A minibinder against a YceI-like protein from Cytophagales

The target was a Cytophagales protein containing a lipid/polyisoprenoid-binding YceI-like domain. The site lay mostly on its beta strands, where hydrophobic side chains sat among charged ones. Every structure and outcome here was computed, and none was measured.

Target sequence: MKTIKTLFTLTLLLTAMAVQGQDRYLTRTGHIKFFSHAPLEDIEAHNNKVLSIVDLAKGQVAVDMLIKAFEFEKKLMQEHFNENYMESDKHPKSTFKGTFEVPDGLKSMTEGSYEVDVTGDLTVHGVTKPLSTKATLAVAGGKLSGGLVFKVKVKDHDIKIPKVVVRNIADEVEVTATFDFEPYK

Starting binder, 65 residues: MSEEELLELMKIVFDIYLNFRDFIDAEEFIKFMMHKLIEEFPGMDEEELYEKLEEFFEEEMKKLQ

The two are predicted to dock like this:
């Protein structure tokens, strides 16, 4: 046997050990869209700078987003969102921290789609409320992704809308979150 | 970037860390954030920023005790 065979065997062993140690997955570019159906016009905003970490061994997830990173088509609406609705100077971020039961196939990163029940605390506008929702985690080509849709009532989070604009804002917004994760070593 | 702007940036980064501290320790989190910070502020010295964040995190962690 030559040195080449020995190096090949050791390389395979090290690669296998690295894969087995992979518990945490993260993204710095998660996407959150919110949509609000309002009487005068629909309101839509996007945040493409959402942070998330998922631990597949512990079944834990955290999400953090800066409110000022939400982009609106109309700058005036973005201004109102930050100044009047979210008060982003006082409450610069929204967060979620939760848990879920991890299917065995997902823990081993087996290709497929896995629906999980996530339960945790959602903080919006400085107000924390429990949230339980279904999320989809998918493994394709060895990569982890996640997505969910849920609704948030603005009054549950003490969001106060000036009377002059109250008729233009829906009571409930739909949140769509999409994450493409990378392994964290 | 001014000293005041850097201080505000470091406060924001630390506040985000507090949400993730059950998942990742402070040193790991600073490394995680450095990629994004350098992309957004490409004129900054990476080693200097990392050291300042470490010092800032150490001081802020003492305040939580």
């Amino acid at each position: 046997m030559k040195t080449i065979k020995t190096l090949f065997t050791l390389t395979l062993l090290l690669t296998a050990m690295a894969v087995q140690g992979q518990d945490r997955y993260l993204t710095r570019t998660g996407h959150i869209k919110f949509f609000s159906h309002a009487p005068l016009e629909d309101i839509e905003a996007h945040n493409n700078k959402v942070l998330s970490i998922v631990d597949l061994a512990k079944g834990q997830v955290a999400v953090d987003m800066l409110i000022k990173a939400f982009e609106f088509e109309k700058k005036l609406m973005q201004e109102h969102f930050n100044e009047n609705y979210m008060e982003s100077d006082k409450h610069p971020k929204s967060t979620f921290k939760g848990t879920f039961e991890v299917p065995d196939g997902l823990k081993s990163m087996t290709e497929g789609s896995y629906e999980v029940d996530v339960t945790g605390d959602l903080t919006v506008h400085g107000v924390t409320k429990p949230l339980s929702t279904k999320a989809t985690l998918a493994v394709a080509g060895g990569k982890l992704s996640g997505g969910l849709v849920f609704k948030v009532k603005v009054k549950d989070h003490d969001i106060k809308i000036p009377k002059v604009v109250v008729r233009n804002i829906a009571d409930e917004v739909e949140v769509t979150a999409t994450f493409d994760f990378e392994p964290y070593k | 970037m001014s000293e005041e702007e850097l201080l505000e940036l470091m406060k924001i980064v630390f506040d985000i860390y507090l949400n993730f501290r059950d998942f990742i320790d402070a040193e790991e989190f600073i490394k995680f954030m450095m990629h994004k910070l350098i992309e957004e502020f490409p004129g900054m010295d990476e080693e200097e920023l990392y050291e300042k964040l470490e010092e800032f995190f150490e001081e802020e962690m003492k305040k939580l005790q």

The binder approached with two helices and the loop between them. Its Phe20 and Phe23 lay over the target's Leu51, Ile53 and Ala62, while acidic side chains reached nearby lysines and an arginine. Each candidate was made from the best design so far, the parent, and compared with it.

The first candidate had arginine in place of Ile16, tyrosine in place of Phe20, aspartate in place of Phe23 and tyrosine in place of Glu28. What these swaps did, basically, was cut predicted binding sharply. No reliable pose emerged. Burying charge where Ile16 and Phe23 had covered the target's Leu51 and Ile53 was a plausible cause, though no swap could be singled out.

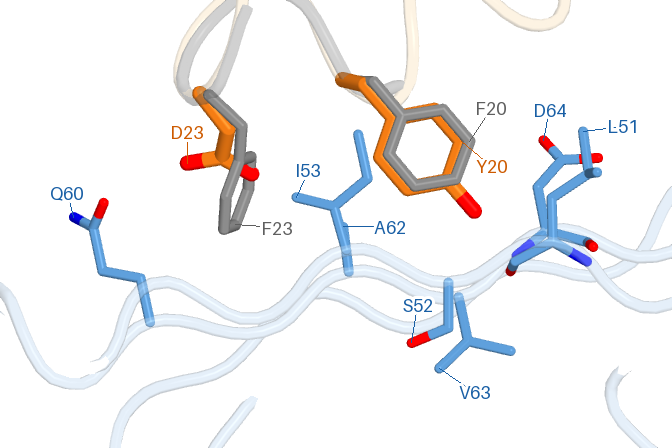
Tyr20 and Asp23 overlaid on the parent's pose near the target's Leu51, Ile53 and Ala62, with old side chains gray, new ones orange and target residues blue. Only one of the repeated predictions is pictured each time, with dashes for its possible hydrogen bonds; a bond that most other predictions lack is treated as absent in the text.

The binder bearing glutamine in place of Asp15 was predicted to perform like the parent and was not kept. The salt bridge to the target's Lys93 dwindled to a glancing touch, so that charge pair seemed dispensable.

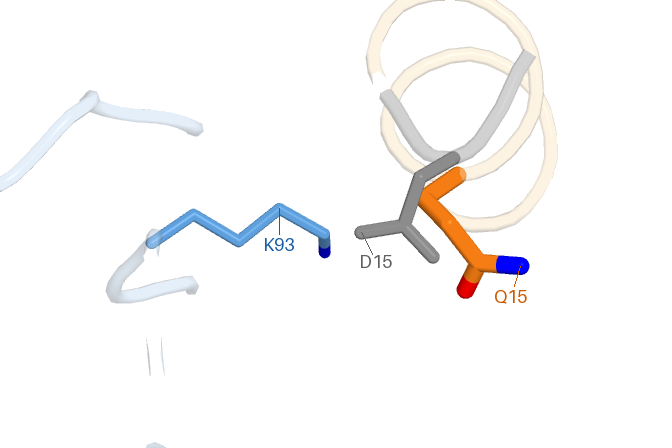
Glutamine in place of Asp15, beside the target's Lys93.

With arginine in place of Phe20 and valine in place of Glu40, the modelled hold on the target was far weaker. The binder could not be placed with confidence. Phe20 had covered the target's Leu51, Ile53 and Ala62, probably poor company for a charge, but valine also removed the acid that had paired with the target's Lys49.

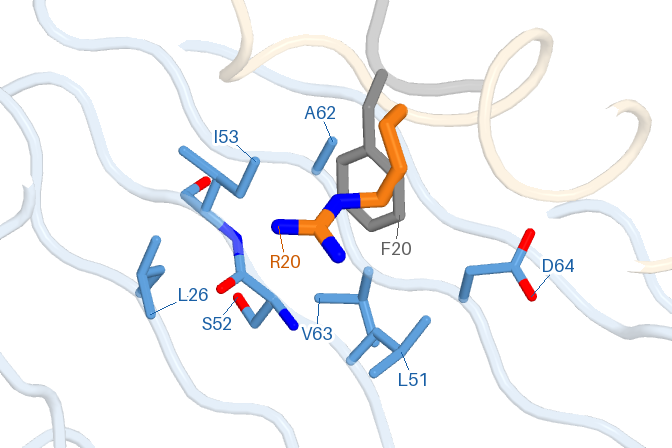
Arg20 overlaid on the parent's pose near the target's Leu51, Ile53 and Ala62.

Putting glutamine in place of Asn19 and histidine in place of Phe23 greatly reduced predicted binding. The pose was again uncertain. Asn19 had hydrogen-bonded to the backbone of the target's Val63, and Phe23 had rested on Ile53 and Ala62. Either the longer amide or the more polar ring could have fitted badly.

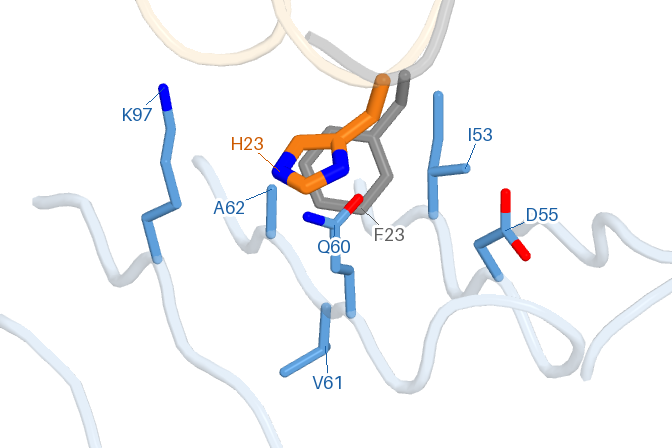
His23 overlaid on the parent's pose near the target's Ile53, Val61 and Ala62.

The binder bearing methionine in place of Phe23 far outperformed the parent in the prediction and took over that role. Methionine kept the backbone hydrogen bond to the target's Arg24 and the packing on Ile53, Gln60, Val61 and Ala62, while trading Asp55 for Val54. The binder's Phe32 also reached the target's Thr27. A flexible hydrophobic chain perhaps settled against these strands better than a rigid ring.

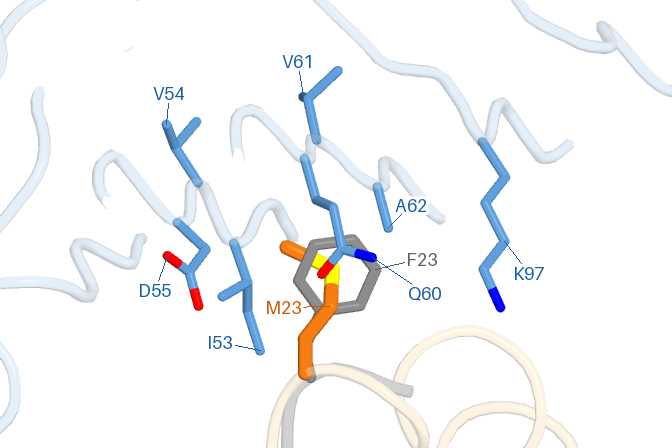
Methionine in place of Phe23, by the target's Ile53, Val54 and Gln60.

With lysine in place of Met23, the predicted hold was far weaker. No dependable pose was found. Lysine is also long and flexible, so the trouble was probably its charge against the target's Ile53 and Val61.

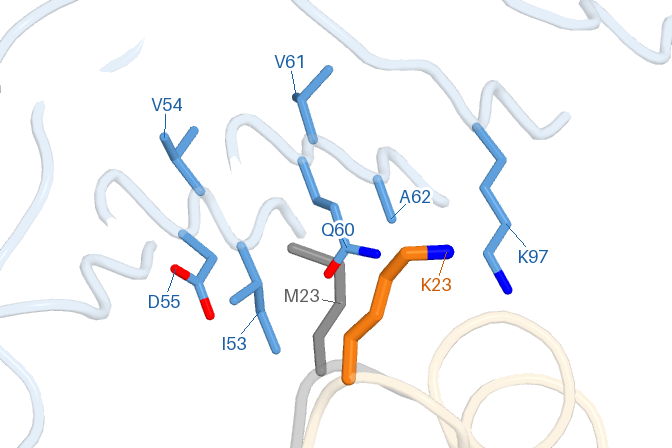
Lys23 overlaid on the parent's pose near the target's Ile53, Val54 and Val61.

Another candidate combined tyrosine in place of Ile16, tryptophan in place of Glu28, glutamate in place of Lys36 and glutamine in place of Glu40. Together they lowered predicted binding greatly. Tyr16 added contacts with the target's Met65 and Leu66, including a hydrogen bond to the latter's backbone. However, the salt bridges to the target's Arg24 and Lys49 vanished, as did Lys36's hydrogen bond to the Lys49 backbone, and Met23 left the target's Val61 and Ala62. Those losses may have outweighed the gain.

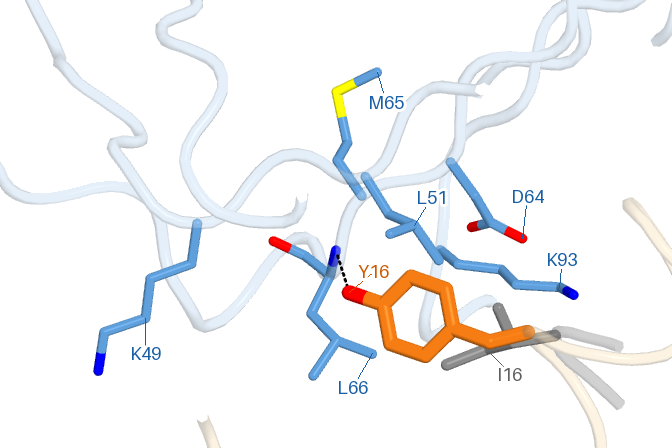
Tyrosine in place of Ile16, by the target's Leu51, Asp64, Met65 and Leu66.

The binder bearing glutamine in place of Ile24, methionine in place of Glu28, histidine in place of Phe32 and leucine in place of Glu40 was predicted to fall far short of the parent. It had no convincing pose. The swaps put polar groups where the target's Ile53 and Leu26 had been covered and removed the acids facing Arg24 and Lys49, so the blame could not be apportioned.

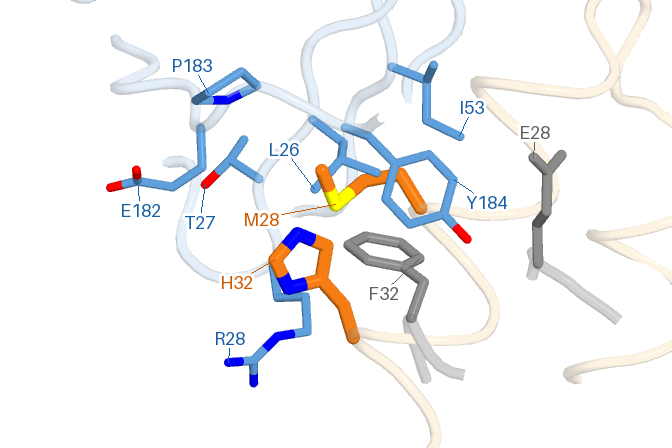
His32 and Met28 overlaid on the parent's pose near the target's Leu26, Arg28 and Tyr184.

With leucine in place of Glu28 alone, the computed hold was far weaker. Leucine still lay against the target's Tyr184 but could not form the salt bridge to Arg24. That bridge therefore looked important, and its loss may have hurt the earlier candidates that replaced Glu28.

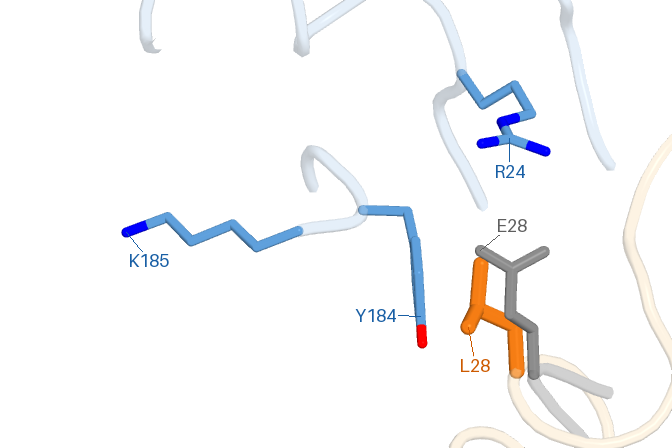
Leucine in place of Glu28, by the target's Arg24 and Tyr184.

What asparagine in place of Asp22 and leucine in place of Met33 did was reduce predicted binding. Asn22 lost the salt bridge to the target's Lys97 and only grazed Lys58 and Gln60, and the binder's Asn19 lost its backbone hydrogen bond to Lys97. Leu33 kept the target's Leu51 and added Arg28, making the missing charge the likelier cause, though it was not tested alone.

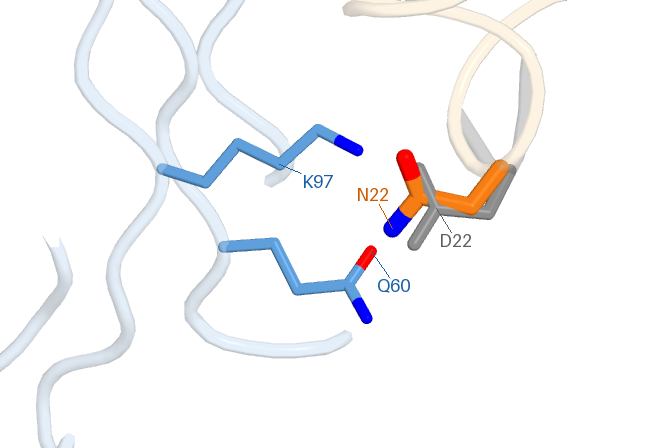
Asparagine in place of Asp22, by the target's Gln60 and Lys97.

The binder bearing tyrosine in place of Phe32 matched the parent in the prediction and was set aside. The ring stayed on the target's Leu26 and Arg28, gave up Thr27 and Leu51, and gained Tyr184, with a hydrogen bond to the Arg28 backbone. Either aromatic apparently served.

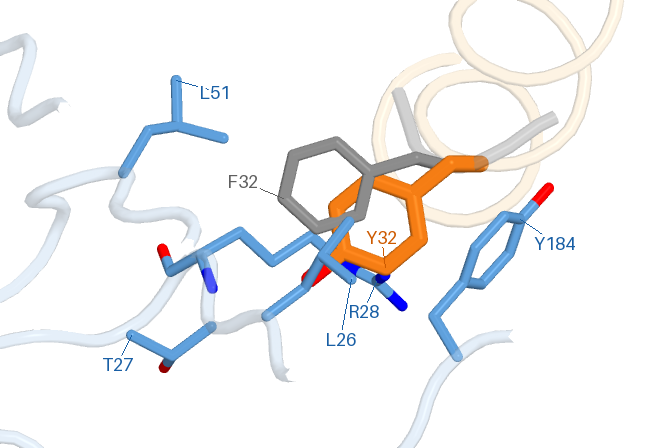
Tyrosine in place of Phe32, by the target's Leu26, Arg28 and Tyr184.

With aspartate in place of Asn19 and methionine in place of Lys36, the predicted hold was stronger, and this became the parent. Asp19 exchanged the hydrogen bonds to the target's Val63 and Lys97 for a salt bridge with Lys93, despite sitting near the like-charged Asp64. Met36 lost the hydrogen bond to the target's Lys49 backbone but lay against Arg28, Lys49 and Leu51. The new bridge could have helped, as could removing a positive charge from a basic patch.

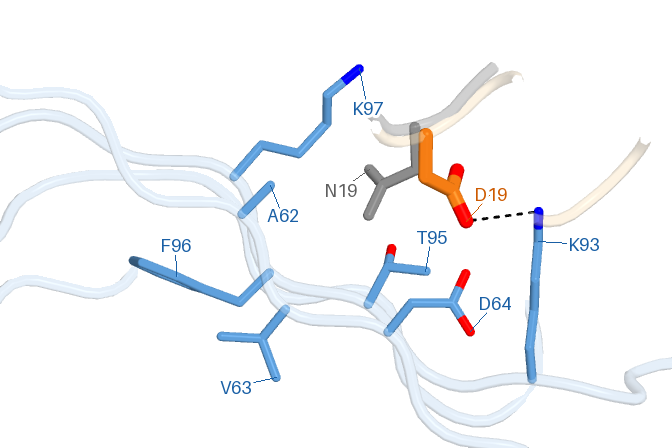
Aspartate in place of Asn19, by the target's Asp64, Lys93 and Lys97.

Proline in place of His35 boosted predicted binding and was carried forward. Both residues rested on the target's Arg28, so the contacts did not explain the gain.

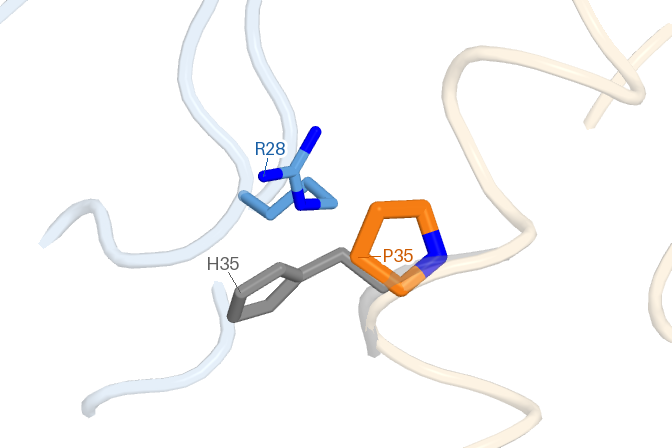
Proline in place of His35, beside the target's Arg28.

The binder bearing proline in place of Ala26 was predicted to do about as well as the parent, which stayed. Neither residue, at the start of the second helix, made lasting contact with the target.

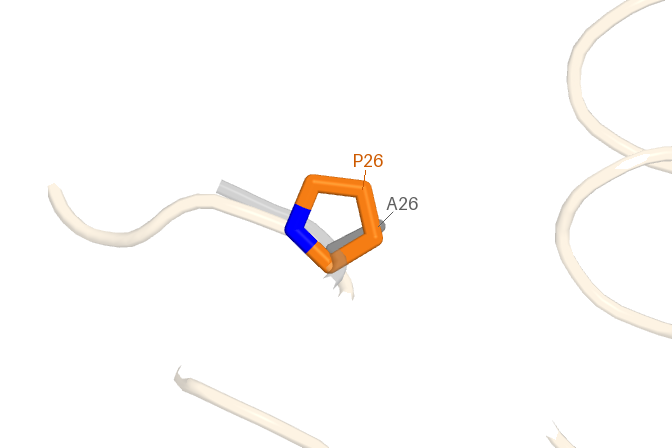
Proline in place of Ala26, with no target residue close enough to draw.

With valine in place of Ile12 and valine in place of Phe20, the modelled hold was weaker. Val12 sat against the target's Leu66, which isoleucine had only brushed in this parent. Val20 kept just Ile53 from the ring's broad footprint across Leu51 to Ile53 and Ala62 to Asp64, suggesting that this position needed bulk as well as hydrophobicity.

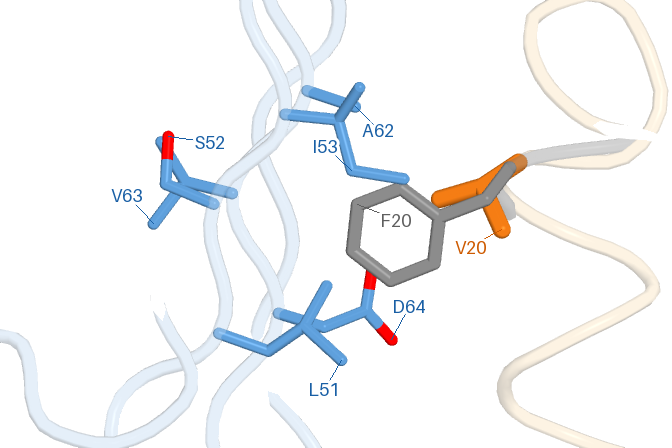
Valine in place of Phe20, by the target's Leu51, Ile53 and Ala62.

A further candidate had leucine in place of Ile12, threonine in place of Asp25, leucine in place of Met33 and aspartate in place of Met36. These swaps raised predicted binding, and all were kept. Leu12 settled onto the target's Leu66, Leu33 stayed on Leu51, and Thr25, like the aspartate before it, made no steady contact. Asp36 formed a salt bridge with the target's Arg28, while Glu40 lost its bridge to Lys49. The new charge pair and the firmer Leu66 contact were both plausible contributors, but neither was isolated.

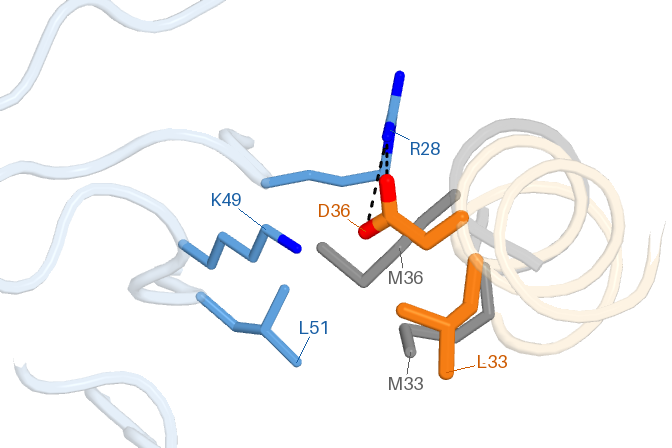
Aspartate in place of Met36 and leucine in place of Met33, by the target's Arg28, Lys49 and Leu51.

That candidate was the best overall, with a confidently modelled interface and predicted binding far above the start. It carried the new residues Leu12, Asp19, Met23, Thr25, Leu33, Pro35 and Asp36.

Final binder: MSEEELLELMKLVFDIYLDFRDMITAEEFIKFLMPDLIEEFPGMDEEELYEKLEEFFEEEMKKLQ

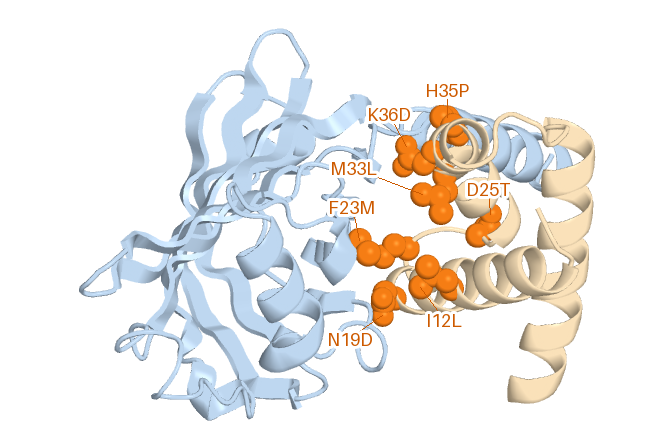
The final complex, with the target pale blue, the binder pale orange and side chains that differ from the start as orange spheres.

The predictions favored a hydrophobic center over the target's Leu51, Ile53 and Ala62, with a large ring at binder position 20 and methionine at 23. Aliphatic residues at 12, 16, 24 and 33 flanked it, phenylalanine or tyrosine at 32 covered the target's Leu26 and Arg28, and proline was preferred to histidine at 35. Around the edge they favored acids facing the target's basic residues, most clearly Glu28 opposite Arg24. Asp19 opposite Lys93, Asp36 opposite Arg28 and Asp22, which had paired with Lys97 in earlier models, were supported only by combined swaps. The things to avoid were charge at 23, loss of the acid at 28 and, less certainly, a small or charged side chain at 20.